# Side-chain replacements in a minibinder against a MarR family regulator

An aspartate on one helix of the target, a bacterial DNA-binding transcriptional regulator of the MarR family, drew polar side chains from both helices of a 66-residue minibinder. All structures and binding effects described here were predicted by computation, and none was measured.

Target sequence: MNQEDGQDLIDGAPLWPRGPTSVMHLVRRAAQRTATSWSAAVSSGLTQLQYAVLIVLDELGTCDQQTVGSRAGMDKATGTYVIDRMVQADLVQTHPDAANRRRKLITMTEAGRQLLAQTIVQAKVAEEKVVSRLSEAEQKTLIGLLSRLSGVKLLEGD

Starting binder: SLSERMWRFRRKKRRDFYDLYYDEALKILAQGGDPEKMKKLLKKFKDFQKAMREFLKIYRKVKAAE

Predicted structure:
């Protein structure tokens, strides 16, 4: 049944036959919404994961691949694939750690910095679209709940 | 410690800069996306990032000495 009051909510399904609406189902739907909002707002060609990598490097500077993967939310296989693709695109470069040649260090290139400058604005627009149905207070509550759910620490404010 | 205060300072500077950068970029885009204004704004971003990288080098030396 279509929403008639302007909220545009759709029917979903529970995860199990007699239960309430599933958290797992809603997280999947929310992820779809983030992908749609990203595609609509970001024209730079960066994926969400590539953008996350650039954000980590902007904050930490050069750091090893394991740290980049952990901070950006990628498992080891995904991290290798994403980093290799970003090297091919000249967004980052890798070099061995002089202190431990088994470690790869990741550094953002000037081309990566230029795309970050463009994309960071568009990413904020995408985020705002994702949460646009929620009030500011609801957004704060949601962030707190998602932080606990995911095990990812909240960033400290001033 | 000095290094902890430096890290918090850098984080605050990055937050303040990105808030202003985002707002200025949206204003330019709302007014038609003048390429010369965007070029100047992108230069500010590049200069800021360079300053933050130089600050990070100093931070690392201070932290290593602690």
């Amino acid at each position: 049944m279509n929403q008639e009051d302007g909220q545009d909510l759709i029917d979903g399904a529970p995860l199990w036959p007699r239960g309430p609406t599933s958290v797992m189902h809603l997280v999947r739907r929310a992820a779809q919404r983030t992908a749609t909002s990203w595609s609509a707002a970001v024209s730079s060609g960066l994926t969400q994961l590539q953008y996350a990598v650039l954000i980590v490097l902007d904050e930490l500077g050069t750091c090893d691949q394991q740290t980049v993967g952990s901070r950006a939310g990628m498992d080891k296989a995904t991290g290798t694939y994403v980093i290799d693709r970003m090297v091919q695109a000249d967004l980052v470069q890798t070099h061995p750690d002089a202190a431990n040649r088994r470690r790869k260090l990741i550094t953002m290139t000037e081309a990566g910095r230029q795309l970050l400058a463009q994309t960071i604005v568009q990413a904020k627009v995408a985020e705002e679209k994702v949460v646009s149905r929620l009030s500011e207070a609801e957004q704060k509550t949601l962030i707190g709940l998602l932080s606990r759910l995911s095990g990812v620490k909240l960033l400290e404010g001033d | 410690s000095l290094s902890e205060r430096m890290w918090r300072f850098r984080r605050k500077k990055r937050r303040d800069f990105y808030d202003l950068y985002y707002d200025e970029a949206l204003k330019i885009l709302a007014q038609g996306g003048d390429p010369e204004k965007m070029k100047k704004l992108l230069k500010k971003f590049k200069d800021f990032q360079k300053a933050m990288r130089e600050f990070l080098k100093i931070y690392r030396k201070v932290k290593a000495a602690e």

That aspartate, D58, formed a salt bridge with binder R14 and hydrogen bonds with binder Y18 and Q49. Nearby, target L116, A117, I120 and V121 offered a nonpolar surface flanked by R113 and K124. Each trial made replacements in the working design, the best binder so far, and was compared with it.

## Trial 1: K46F

K46F, in binder helix 2, was predicted to be beneficial. The lysine had only grazed target E110, whereas phenylalanine lay against target R113, Q114 and A117, probably burying more surface. F46 entered the working design.

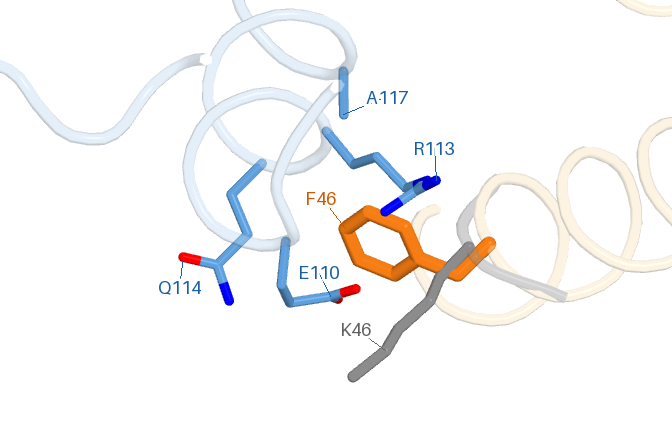
K46F, with the old side chain gray, the new one orange, and target E110, R113, Q114 and A117 blue. Throughout, dashed lines are the polar contacts of just the one model drawn; a bond that most other predictions lack is treated as absent in the text.

## Trial 2: Y22A and L26V

In helix 1, Y22A with L26V was predicted to be advantageous, and both were kept. Alanine retained the tyrosine's contacts with target V121 and K124 but gave up V125 and a hydrogen bond to E128. Target K124 gained a salt bridge to binder D23 and a backbone hydrogen bond with binder D19, perhaps because removing the ring made room. Position 26 remained peripheral.

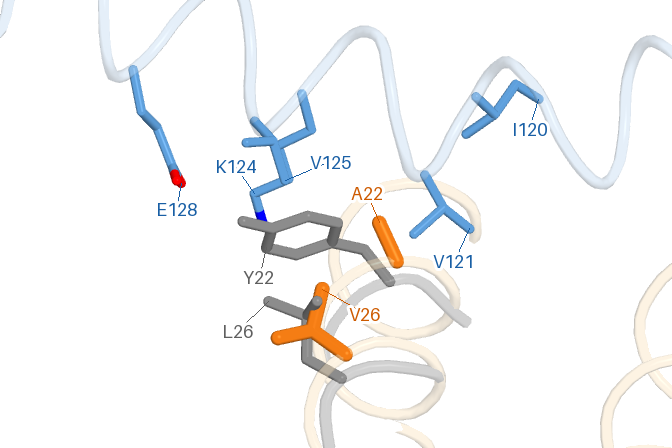
Y22A and L26V with target I120, V121, K124, V125 and E128.

## Trial 3: Y18N and Y21F

The helix 1 pair Y18N and Y21F was predicted to be strongly deleterious. Asparagine still touched target I120 but no longer reached D58, while phenylalanine preserved the ring packing without the hydrogen bond to the target A117 backbone. Either missing hydroxyl could have mattered.

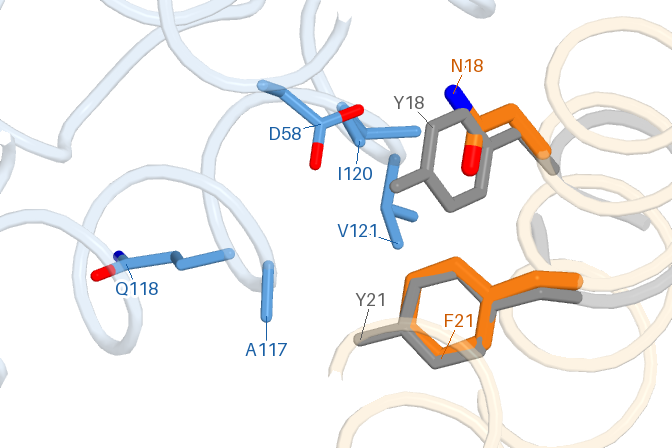
Y18N and Y21F with target D58, A117, I120 and V121.

## Trial 4: Y18I and R53Y

Combining Y18I with R53Y was predicted to be damaging. Isoleucine kept contact with target I120 but could not hydrogen-bond to D58. In helix 2, Y53 removed a like-charge pairing with target R113, but also the packing against it. Any electrostatic relief was apparently outweighed.

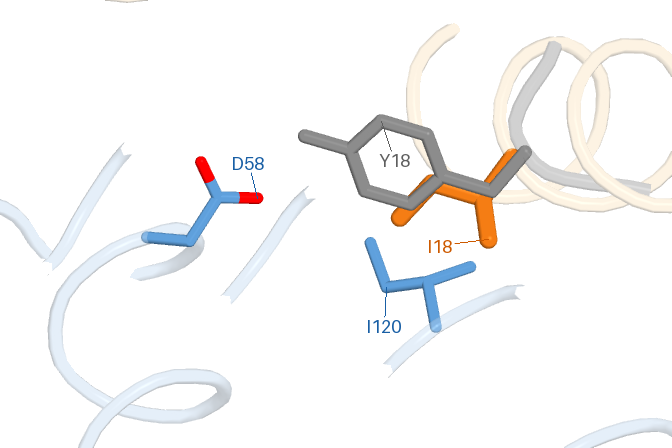
Y18I with target D58 and I120.

## Trial 5: R14Y and F45W

A severely damaging effect was predicted for R14Y in helix 1 with F45W in helix 2. Y14 hydrogen-bonded to target D58 but forfeited the salt bridge. W45 added target L116 to its contacts with A117 and I120, while binder F46 lost touch with A117. The missing charge or crowding by tryptophan may have been responsible.

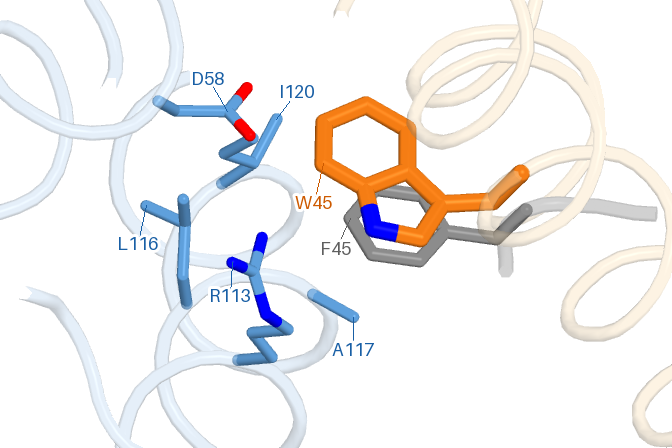
F45W with target D58, R113, L116, A117 and I120.

## Trial 6: K40R and K44A

K40R and K44A, both in helix 2, were predicted to be highly deleterious together. Neither lysine had consistently touched the target, yet the variant could not be placed on it reliably. The contacts did not explain this result.

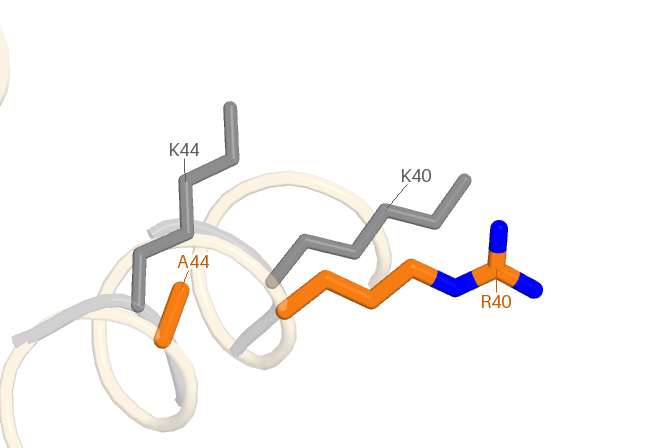
K40R and K44A laid onto the working design's pose, with no target residue near enough to draw.

## Trial 7: R10Y and A22Y

R10Y with A22Y, both in helix 1, was predicted to be deleterious. Y10 maintained the arginine's hydrogen bonds to the target backbone at D58 and E59. Y22 regained target V125 and E128, but binder D19 and D23 lost their links to K124, again suggesting that a large ring here interfered with them.

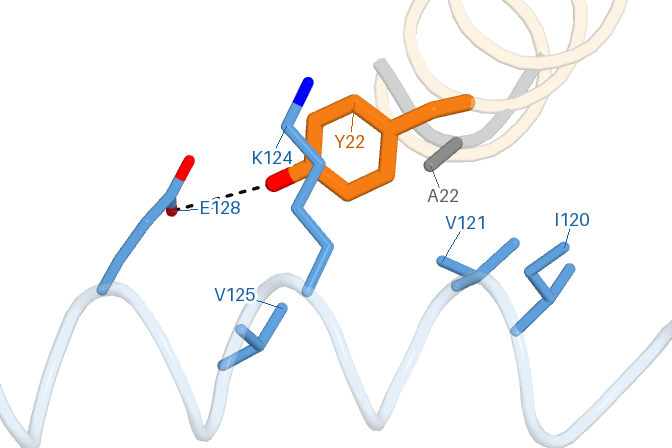
A22Y with target I120, V121, K124, V125 and E128.

## Trial 8: R14A and Q49Y

Together, R14A and the helix 2 replacement Q49Y were predicted to be severely damaging. Both original side chains had engaged target D58, and the variant's binding position was too uncertain to assign new contacts. Alanine cannot form a salt bridge, and tyrosine may have been too bulky for the glutamine's place.

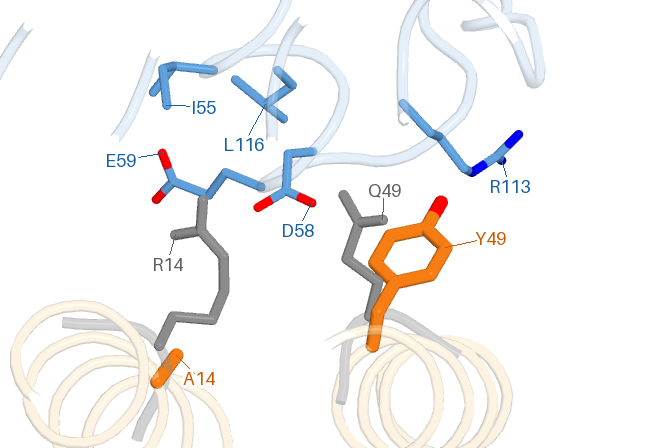
R14A and Q49Y laid onto the working design's pose, with target I55, D58, E59, R113 and L116.

## Trial 9: F45L and R60L

The prediction for F45L with R60L, both in helix 2, was strongly deleterious. L45 touched target A117 but no longer I120, and binder position 60 lost its hydrogen bond to the backbone of target L60. Binder Q49 also let go of target D58, so the disturbance may have spread beyond the replaced positions.

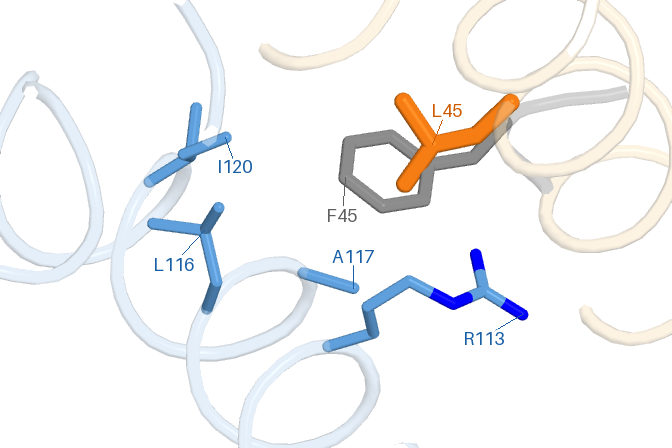
F45L with target R113, L116, A117 and I120.

## Trial 10: W7K and L56I

Pairing W7K in helix 1 with L56I in helix 2 was predicted to be highly damaging. Tryptophan had covered target E59 and L60, where lysine found no lasting contact. Position 56 only skimmed the target before and after, making the lost ring the likelier cause.

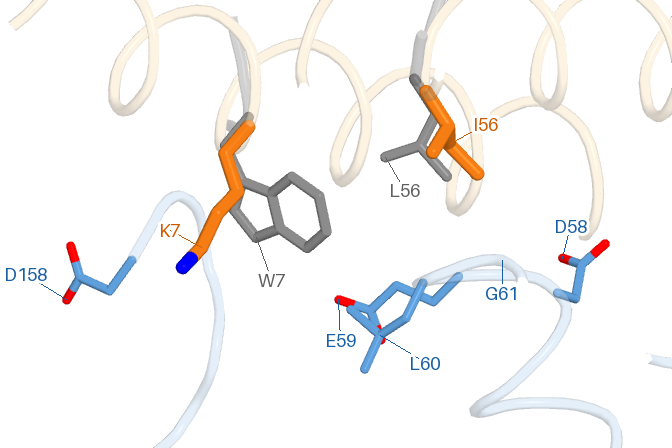
W7K and L56I with target D58, E59, L60 and G61.

## Trial 11: W7L and R10Y

W7L with R10Y was predicted to be deleterious. Although nonpolar, leucine also failed to replace the tryptophan's contacts with target E59 and L60. Y10 again preserved the hydrogen bonds to the target backbone, which suggested that the shorter reach at position 7 contributed.

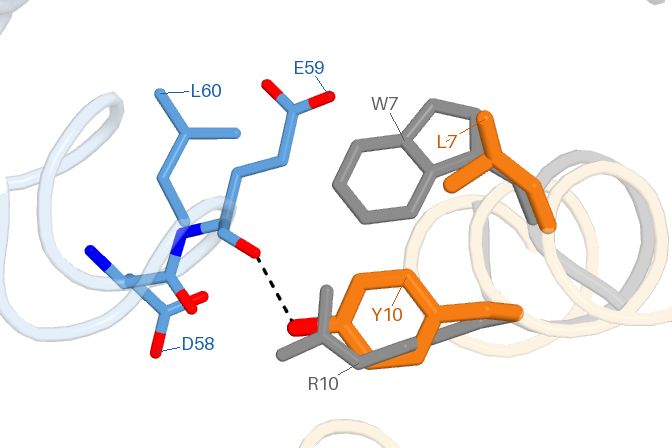
W7L and R10Y with target D58, E59 and L60.

## Trial 12: D19Q and A22T

A beneficial effect was predicted for D19Q with A22T in helix 1. Threonine added target I120 to the alanine's contacts with V121 and K124, while Q19 lost the backbone hydrogen bond with K124. A small branched side chain may have filled the space better, though neighboring contacts shifted and neither replacement was tested alone. Both joined the working design.

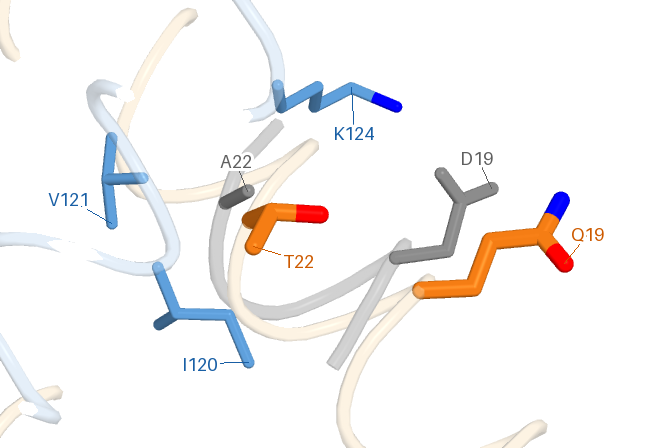
D19Q and A22T with target I120, V121 and K124.

## Trial 13: D23Q and Q49L

D23Q in helix 1, combined with Q49L, was predicted to be strongly deleterious. Neutral Q23 lost the salt bridge to target K124, and L49 still rested against target R113 but could not hydrogen-bond to D58. Similar size was apparently no substitute for polar pairing at one or both positions.

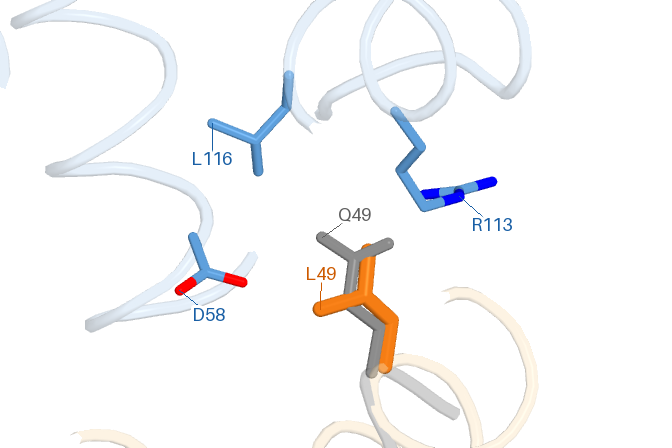
Q49L with target D58, R113 and L116.

## Trial 14: R11Y and A25T

The helix 1 combination of R11Y and A25T was predicted to be damaging. Arginine had merely brushed the target's C-terminal loop, where tyrosine now contacted L155 and hydrogen-bonded to D158. Position 25 stayed against target V121, while binder Q49 lost its packing with target R113. These contacts gave no clear reason for the decline.

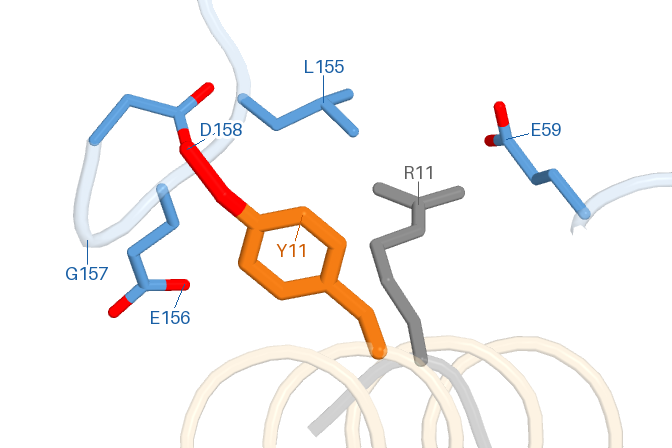
R11Y with target E59, L155, E156, G157 and D158.

## Trial 15: F46L and L56F

In helix 2, F46L with L56F was predicted to be deleterious. L46 kept target Q114 but exchanged A117 for R113. F56 turned a marginal contact with target L60 into a firm one, while binder R60 lost its hydrogen bond to that residue's backbone. This trial could not separate the two effects.

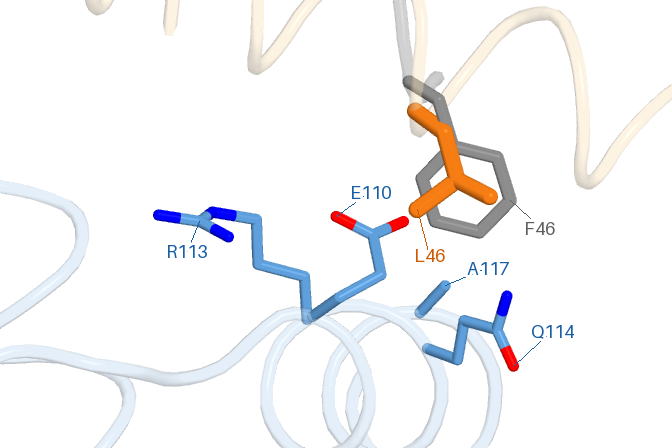
F46L with target E110, R113, Q114 and A117.

## Trial 16: R10K and T22S

R10K together with T22S was predicted to be damaging. Lysine held the target backbone at E59 but not D58, and serine scarcely reached target I120, V121 and K124. Both arginine's broad hydrogen-bonding group and threonine's methyl may have been useful.

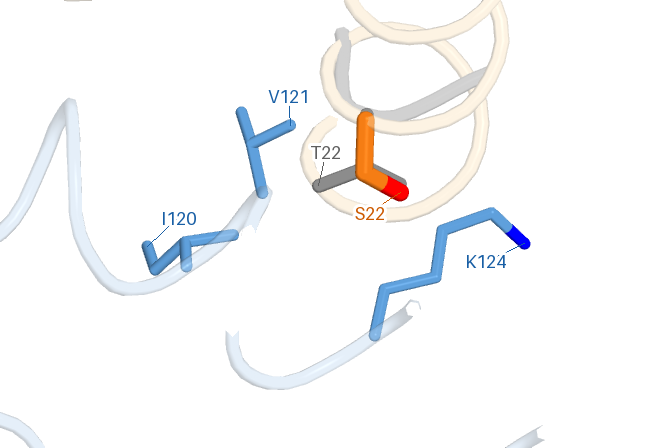
T22S with target I120, V121 and K124.

## Trial 17: L56F

On its own, L56F was predicted to be deleterious. The ring again settled against target L60, and binder R60 again lost its hydrogen bond there, apparently a poor exchange. The decline in trial 15 therefore could not be assigned to F46L.

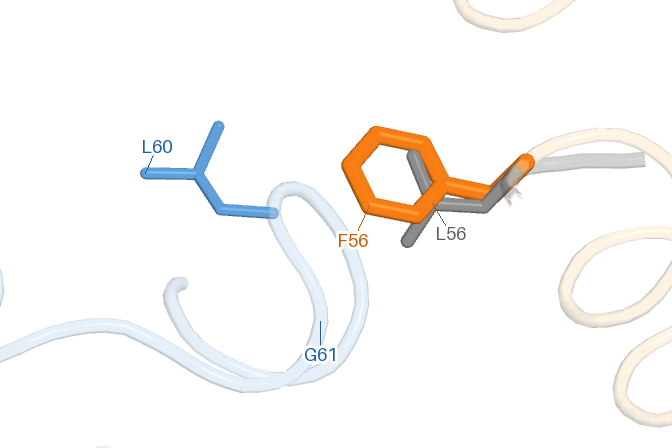
L56F with target L60 and G61.

## What the predictions favored

The best design was that of trial 12, carrying D19Q, Y22T, L26V and K46F relative to the start. Together these were predicted to be strongly advantageous, and the interface was modelled with confidence.

Final binder: SLSERMWRFRRKKRRDFYQLYTDEAVKILAQGGDPEKMKKLLKKFFDFQKAMREFLKIYRKVKAAE

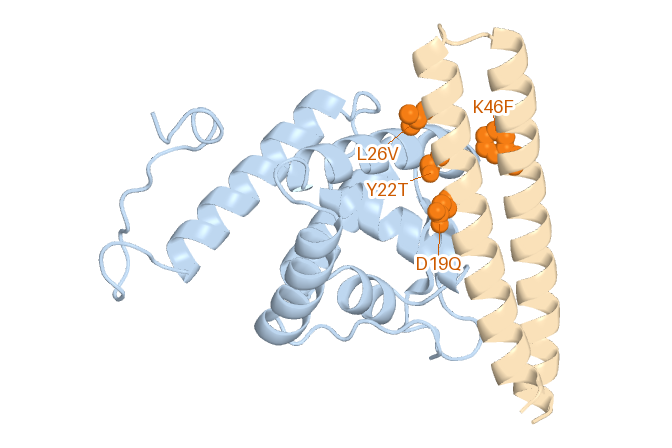
The final complex, with the target pale blue, the binder pale orange and side chains that differ from the start as orange spheres.

The predictions favored surrounding target D58 with a positive charge and hydrogen-bond donors, supplied by binder R14, Y18 and Q49. Beside these, they favored a large aromatic at binder position 7 and arginines at 10 and 60 to reach the target backbone.

Along the target helix from R113 to K124, the preferred binder offered aromatic Y21, F45 and F46, a compact threonine at 22, and acidic D23 opposite the lysine. Only the benefit of F46 was isolated, so the other preferences remained inferences from paired replacements.

The predictions disfavored removing partners of target D58, placing large rings at binder positions 22 or 56, and trading hydrogen bonds or salt bridges for extra packing.